# Side-chain preferences of a nanobody against riboflavin synthase

The target is riboflavin synthase from Alphaproteobacteria, possibly a single domain of it: MFSGIVTNLGKLTFFDKLKKVIAINSNLKNVNLGDSISCNGICLTVSKKENKTLFFNVSEETVSKTNLSKSTINDIINLEKSLKSGDEISGHLVFGHVDGISKVIKINNLGNSYEVLFETTKNISKFLIEKCSICLDGVSLTVNYVKKNNFKISIIPYTWKNTTFQNLKIGSTLNTEVDMLARYVFKALNK

The starting binder is a nanobody of 120 residues: EVQLVESGGGLVQAGGSLRLSCAASGFTTLNYIATWYRQAPGKEREWVAAIFPDGVTDYADSVKGRFTISRDNSKNTVYLQMNSLKPEDTAVYYCNVLDPIGPGRYRVYWGQGTQVTVSS

Modelled complex:
């Protein structure tokens, strides 16, 4: 369980596609074996730790359903440690189970914010409405606009500079998780 | 003093059934959202099911139609009925509660987990 508040950036230093192991180097502290870490919004479990390097086993399903399939060594990764019992959720409810991919189709720098237009799939867009929460590469954000399979977000400079969002380009693919409360509202209205 | 205690795990043959229980204590209201997660050895922890205070439920595609989440408010207990079990359902199952502490604000709690093993 995560809040979608990125606390650290990591670097992908190793990816064995045959053994399905990745390694991420970062300054993330107080991490133990068996801890759950959000890695670009993917909930992964620490299998091994060497100094500042954390190792994770990844499933074939995780690789195929996420942007990890296109990841290369030295890619920057958004990191968040799992919430513990008694912790408050400060973003929104993030499970770390990626629902699919959204692709950047337009970026506008408006000075005091970045406006990004995404294309996604119907399985994701059906849960999106204006002002709802969404998790993109592990970052909790608010949807400003929805039309068919397109949605738009506004990103403040702090979030842009302190996450992988600073490296977004047209065609970038982001791991996408819909808000559990949006799923709840959708099911409640379509009973 | 909030506590979540899972029970009902065990060894079962493929095609069989188990009912997991999560006894919740120390909550002042019944307005919490309850969820089940599972984690197989060497795999990521995955969400399984959720139940909201009004009884609305949601399920992961991998368990839809086979698993049923429910709650008994008189016992402050959440259940996971697991039918038509498969070897791939083998995991430690965790109870999770999202306790509302204000508008749009939640506090998270985890149980310690219960082992489910499905033999072929």
């Amino acid at each position: 369980m995560f809040s979608g508040i990125v606390t650290n950036l990591g670097k992908l230093t190793f990816f064995d596609k045959l053994k399905k192991v990745i390694a991420i180097n970062s300054n993330l502290k107080n991490v133990n074996l068996g801890d759950s870490i959000s890695c670009n919004g993917i909930c992964l479990t620490v299998s091994k730790k060497e100094n500042k390097t954390l190792f994770f086993n990844v499933s074939e399903e995780t690789v195929s359903k996420t942007n990890l399939s296109k990841s290369t060594i030295n890619d920057i990764i958004n990191l968040e440690k799992s919430l513990k019992s008694g912790d408050e959720i400060s973003g929104h409810l993030v499970f770390g189970h990626v629902d699919g991919i959204s692709k950047v189709i337009k970026i506008n720098n408006l000075g005091n914010s970045y406006e990004v237009l995404f294309e996604t799939t119907k399985n994701i867009s059906k849960f999106l409405i204006e002002k709802c929460s969404i998790c993109l590469d592990g970052v909790s954000l608010t949807v400003n606009y929805v039309k068919k399979n397109n949605f738009k977000i506004s990103i403040i400079p702090y979030t842009w500079k302190n996450t992988t969002f600073q490296n977004l380009k047209i065609g970038s693919t982001l791991n996408t998780e819909v808000d559990m409360l949006a799923r709840y509202v959708f099911k409640a209205l379509n009973k | 003093e909030v506590q979540l205690v899972e029970s009902g795990g065990g060894l079962v043959q493929a095609g069989g059934s188990l009912r997991l229980s999560c006894a919740a204590s120390g909550f002042t209201t019944l307005n919490y959202i309850a969820t089940w997660y599972r984690q197989a050895p060497g795999k990521e922890r995955e969400w399984v099911a959720a139940i909201f205070p009004d009884g609305v439920t949601d399920y992961a595609d991998s368990v839809k139609g086979r698993f049923t989440i429910s709650r008994d408010n008189s016992k402050n207990t959440v259940y996971l009925q697991m039918n038509s079990l498969k070897p791939e359902d083998t995991a430690v199952y965790y109870c999770n509660v999202l306790d509302p502490i204000g508008p749009g604000r939640y506090r998270v709690y985890w149980g310690q987990g219960t082992q489910v093993t499905v033999s072929s």

The site has three main parts. A target helix carrying Met180, Leu181, Arg183, Tyr184 and Lys187 faces the binder's CDR2. Target Met1 and the loop residues from Leu83 to Phe95 lie against CDR3 and the nearby framework. Target Thr45, Ser59 and Thr62 form hydrogen bonds with framework side chains.

All structures and effects described here come from computational prediction, not measurement. Residues are numbered sequentially along each chain, without an antibody numbering scheme. Each round is compared with the baseline, the best design up to that point.

## The edge of CDR2 and the CDR3 loop

Round 1 puts tyrosine in place of binder Asp58, which rests against target Lys187. With this swap, the binder is predicted to bind much less tightly, and the baseline stands. No reliable pose emerges, so the new contacts are unknown. A bulky, neutral ring may be a poor substitute for a small acid beside target Arg183 and Lys187.

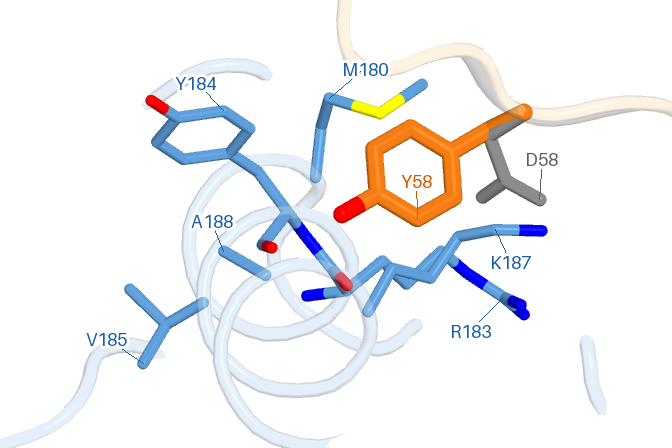
Tyrosine in place of Asp58, overlaid on the baseline pose near target Arg183, Tyr184 and Lys187, with the old side chain gray, the new one orange and target residues blue. Each close-up shows one of several predicted models, with close polar atoms joined by dashes; a bond that most other predictions lack is treated as absent in the text.

Round 2 tries tryptophan in place of binder Tyr106, which touches target Ile89 and shares a backbone hydrogen bond with it. Predicted binding improves, and the variant becomes the baseline. Trp106 keeps both interactions and also reaches target Leu93 and Leu181, while binder Leu98 gains contact with target Phe95. The larger ring probably covers this hydrophobic patch more fully.

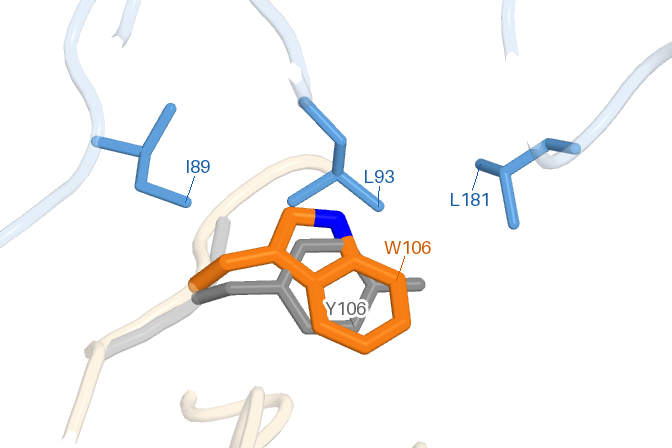
Tryptophan in place of Tyr106, with target Ile89, Leu93 and Leu181.

Round 3 places phenylalanine at binder Leu98, which lies against target Met1, Leu93 and Phe95. Modelled binding is preserved, and the swap is not kept. Phe98 adds contact with target Ile89, but binder Trp110 loses its hydrogen bond to the backbone of target Leu83. Extra bulk here seems to trade one interaction for another.

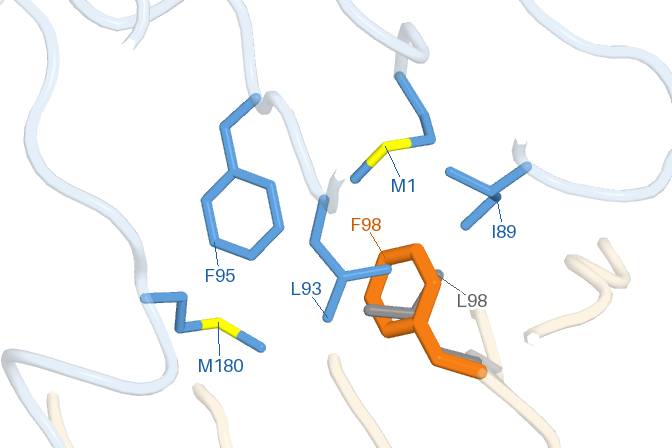
Phenylalanine in place of Leu98, with target Met1, Ile89, Leu93 and Phe95.

Round 4 puts asparagine in place of that same Leu98, and threonine in place of binder Asn96, which only grazes target Met1. The pair is expected to make binding tighter, and both enter the baseline. Thr96 has no steady contact and Asn98 touches only target Leu93. Elsewhere, binder Thr35 meets target Phe95, while binder Tyr37 and Lys43 gain hydrogen bonds to the Phe95 backbone and target Thr45, respectively. The swaps may let the framework settle closer, though neither can be credited alone.

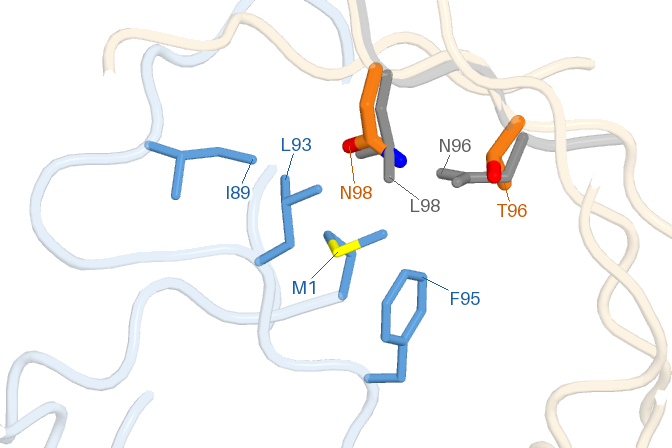
Threonine in place of Asn96 and asparagine in place of Leu98, with target Met1, Leu93 and Phe95.

## CDR2 and the target helix

Round 5 tests asparagine in place of binder Asp54, which lies against target Tyr184 and hydrogen-bonds to it. The predicted interaction suffers, so aspartate stays. Asn54 makes the same contacts, which leaves the loss unexplained by them. A charged carboxylate may simply accept the tyrosine's hydrogen bond better than an amide does.

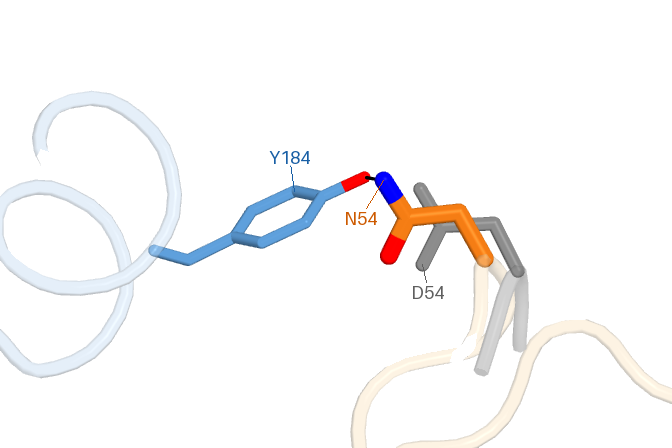
Asparagine in place of Asp54, with target Tyr184.

Round 6 combines aspartate in place of binder Asn31, which has no steady target contact, with isoleucine in place of binder Val56, which touches target Tyr184. The model suggests that this variant binds about as strongly, and the baseline is unchanged. Asp31 remains out of contact, whereas Ile56 also reaches target Lys187, Ala188 and Lys191. A wider footprint need not bring a predicted gain.

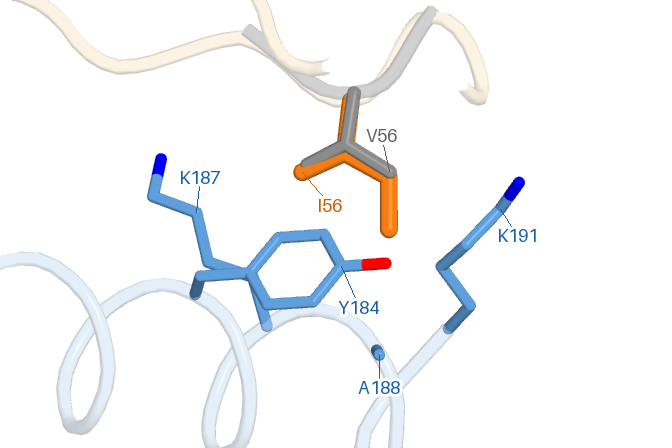
Isoleucine in place of Val56, with target Tyr184, Lys187, Ala188 and Lys191.

Round 7 puts serine in place of both Thr35 and Thr57, leucine in place of Phe52 and glutamate in place of Asp58. In the baseline, binder Thr35 touches target Phe95, and binder Phe52 covers target Met180 and Tyr184. The backbone of binder Thr57 bonds to target Lys187, and Asp58 forms salt bridges with target Arg183 and Lys187. With these swaps, the modelled binder appears to bind far less tightly, and none is kept. It has no dependable pose. Losing the Phe52 ring is a plausible cause, but the four effects cannot be separated.

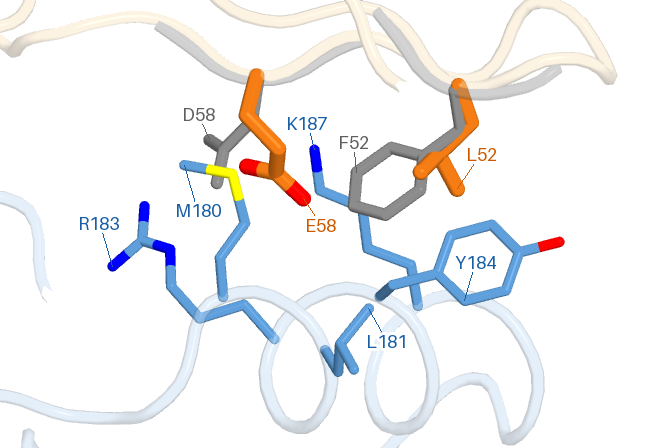
Leucine in place of Phe52 and glutamate in place of Asp58, overlaid on the baseline pose near target Met180, Arg183, Tyr184 and Lys187.

## CDR3, CDR1 and the target loops

Round 8 introduces histidine in place of binder Arg105, the salt-bridge partner of target Glu88. Predicted binding deteriorates, and arginine remains. His105 touches target Ser90 instead, and the loop's contacts shift: binder Gly104 gains a backbone bond to target Gly91, but binder Arg107 loses its bond to target Gly86 and Trp106 leaves target Ile89. Histidine, shorter and mostly uncharged, probably cannot hold the loop against Glu88.

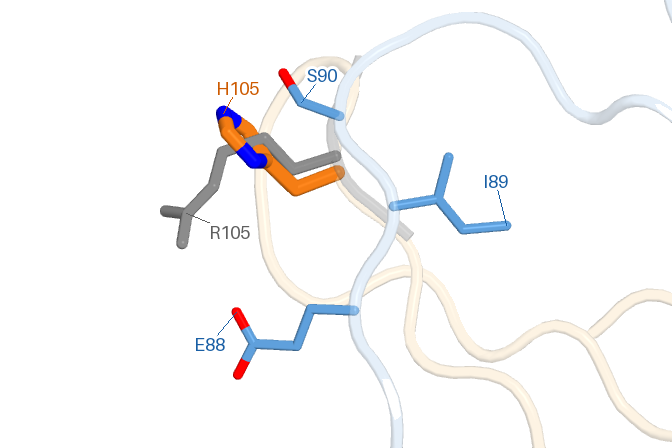
Histidine in place of Arg105, with target Glu88, Ile89 and Ser90.

Round 9 puts lysine in place of binder Ile33, which only brushes target Leu93 and Leu181. Computed binding is greatly diminished, and the swap is dropped. The model cannot place the variant with confidence. A charge beside these leucines would likely be costly to bury, however light the original contact.

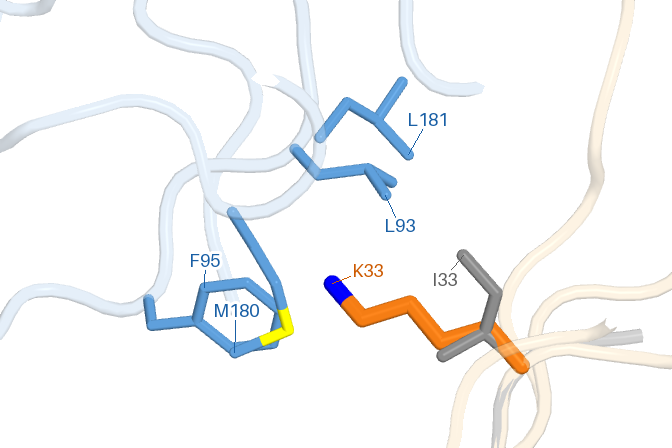
Lysine in place of Ile33, overlaid on the baseline pose near target Leu93, Phe95, Met180 and Leu181.

Round 10 pairs isoleucine in place of binder Thr35, next to target Phe95, with phenylalanine in place of binder Tyr109, next to target Gly86. These swaps are expected to make binding weaker, and the baseline holds. Both new side chains keep their partners, but framework hydrogen bonds to target Phe95, Asn57 and Thr45 disappear. Each swap removes a hydroxyl and one adds bulk, so either might disturb how the framework sits.

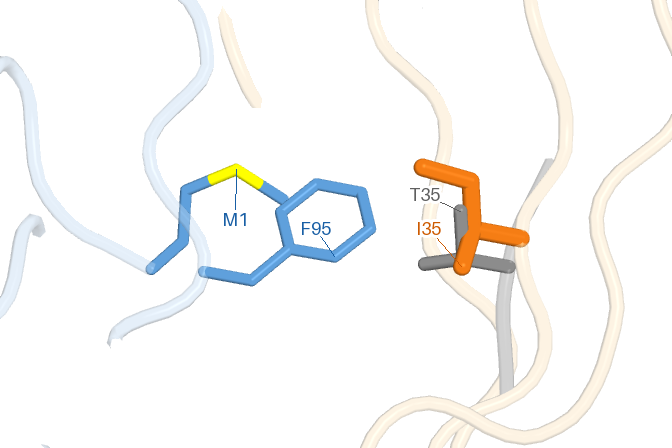
Isoleucine in place of Thr35, with target Met1 and Phe95.

Round 11 tries leucine in place of binder Ile33, at the margin of target Leu93 and Leu181, and isoleucine in place of binder Trp106, which covers both of these and Ile89. The modelled interaction suffers badly, and neither swap is retained. Leu33 only skims target Met180. Ile106 keeps the backbone bond to Ile89 but loses the side-chain packing, and binder Asp58 loses its bridge to target Arg183. Together with round 2, this suggests that position 106 needs a large ring, although Leu33 may contribute.

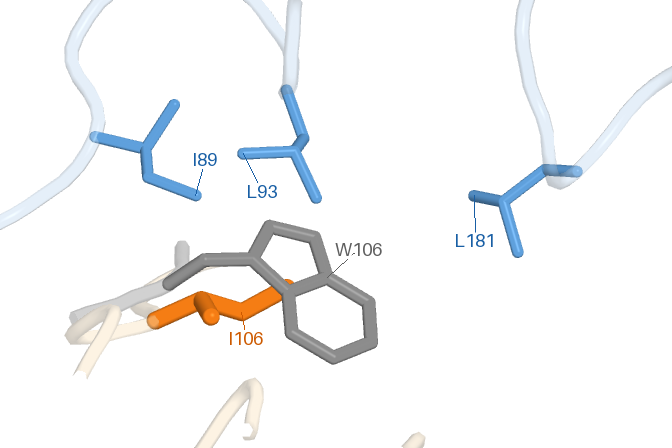
Isoleucine in place of Trp106, with target Ile89, Leu93 and Leu181.

Round 12 places lysine at binder Val108, which sits against target Met1, Leu83 and Asp87 and makes backbone bonds with target Gly86 and Asp87. This variant probably binds far less strongly, according to the model, so valine stays. No trustworthy pose is found. A long, charged side chain presumably fits poorly against Met1 and Leu83 and may disrupt the backbone pairing.

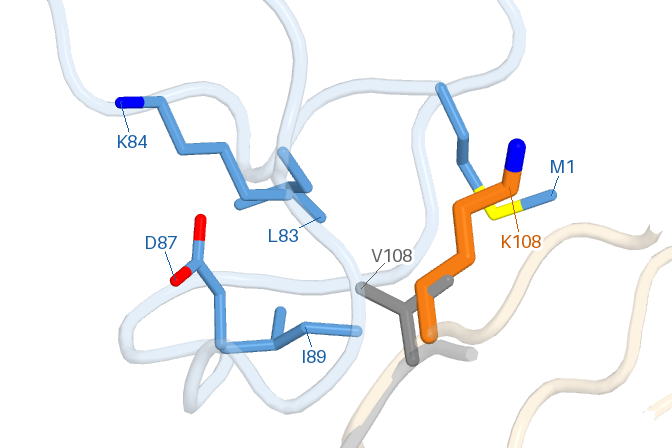
Lysine in place of Val108, with target Met1, Leu83, Asp87 and Ile89.

## CDR2 and its neighbouring loops

Round 13 puts leucine in place of binder Asp58, tryptophan in place of Tyr59 and aspartate in place of Arg107. Asp58 bridges target Arg183 and Lys187, Tyr59 grazes Arg183, and Arg107 bonds to the backbone of target Gly86. With all three, the binder is predicted to bind much less tightly, and the baseline is kept. The pose is unresolved. Removing the acid at 58 and placing one near target Glu88 could both be unfavorable.

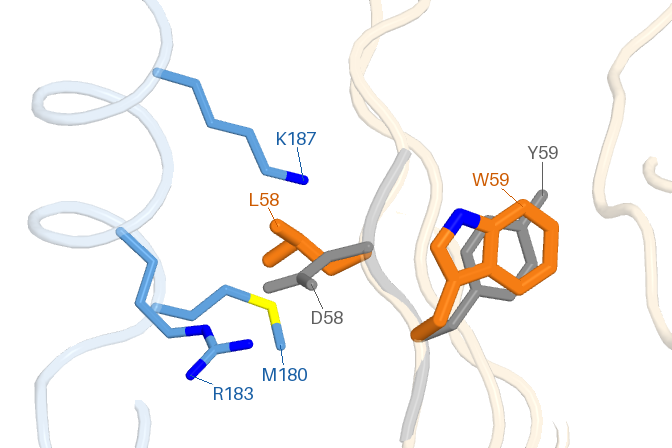
Leucine in place of Asp58 and tryptophan in place of Tyr59, overlaid on the baseline pose near target Met180, Arg183 and Lys187.

Round 14 puts leucine in place of binder Thr35, phenylalanine in place of Ala50, isoleucine in place of Asp54 and histidine in place of Asp58. The old residues meet target Phe95, Met180, Tyr184 and the Arg183–Lys187 pair, respectively. Predicted binding deteriorates sharply, and all four are discarded. Again there is no reliable pose. The loss of both acids fits rounds 1 and 5, but crowding at 35 or 50 is also possible.

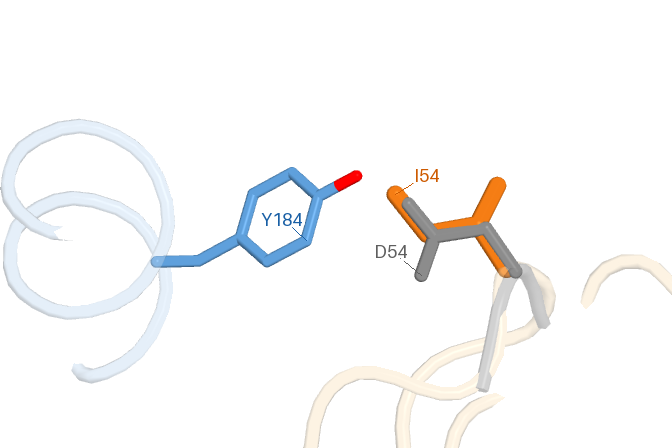
Isoleucine in place of Asp54, overlaid on the baseline pose near target Tyr184.

Round 15 brings glutamate in place of binder Thr28, isoleucine in place of Val56, alanine in place of Thr57 and asparagine in place of Thr96. Thr28 and Thr96 have no steady contacts, Val56 touches target Tyr184, and the Thr57 backbone bonds to target Lys187. Modelled binding is enhanced, and all four join the baseline. Ile56 extends to target Lys187 and Ala188, Ala57 only brushes Lys187, Asn96 grazes target Met1 and Phe95, and Glu28 stays clear. Binder Gly104 gains a backbone bond to target Gly91, while Trp106 loses some packing. These contacts do not identify the cause, especially as Ile56 brought no gain in round 6.

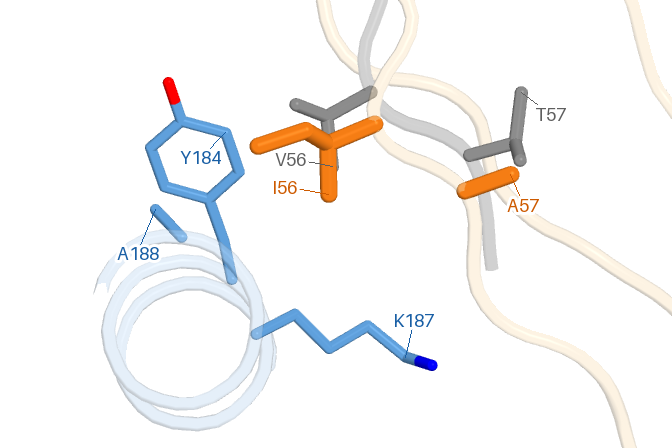
Isoleucine in place of Val56 and alanine in place of Thr57, with target Tyr184, Lys187 and Ala188.

Round 16 tests glutamate in place of binder Asp58, glutamine in place of Asn96 and aspartate in place of Asn98. Asp58 bridges target Arg183 and Lys187, Asn96 grazes target Met1 and Phe95, and Asn98 touches target Met1 and Leu93. The combination is expected to make binding tighter, and it becomes the baseline. Glu58 keeps the Lys187 bridge and lies against target Met180 and Arg183. Gln96 rests on Met1, Asp98 keeps its predecessor's contacts, and Trp106 regains target Ile89. The longer side chains may fit better, though no swap is isolated. Glutamate at 58 is evidently tolerated here, which points toward the other swaps in round 7.

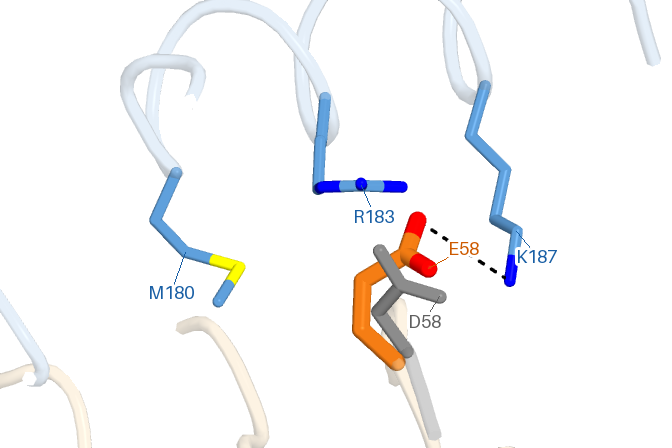
Glutamate in place of Asp58, with target Met180, Arg183 and Lys187.

## The interface as a whole

The best design is that of round 16: EVQLVESGGGLVQAGGSLRLSCAASGFETLNYIATWYRQAPGKEREWVAAIFPDGIAEYADSVKGRFTISRDNSKNTVYLQMNSLKPEDTAVYYCQVDDPIGPGRWRVYWGQGTQVTVSS

It differs from the start at Glu28, Ile56, Ala57, Glu58, Gln96, Asp98 and Trp106. Its interface is modelled with confidence, and its predicted binding is far better than that of the starting nanobody.

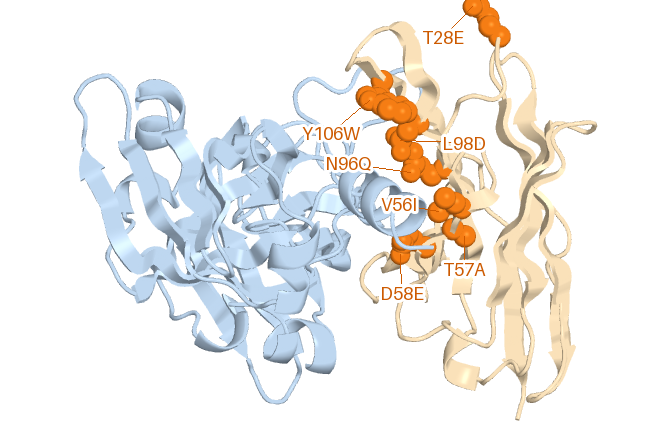
The final complex, with the target pale blue, the binder pale orange and the side chains that differ from the start as orange spheres.

Along the target helix, the predictions favor acids at binder positions 54 and 58, facing Tyr184 and Lys187. The ring of binder Phe52 covers target Met180, Leu181 and Tyr184, though it is never varied alone. In CDR3, they favor tryptophan at 106 over target Ile89, Leu93 and Leu181, arginine at 105 opposite target Glu88, and a compact hydrophobic residue at 108 beside the backbone pairing. Position 98 accepts small polar residues and gains nothing from phenylalanine. Binder Tyr37, Gln39, Glu44, Trp47 and Trp110 supply framework contacts but remain untested.

The predictions argue against lysine at 33 or 108 and against giving up the charges at 54, 58 or 105. On the weaker evidence of combined swaps, they also disfavor a smaller residue at 106 and a bulkier one at 35.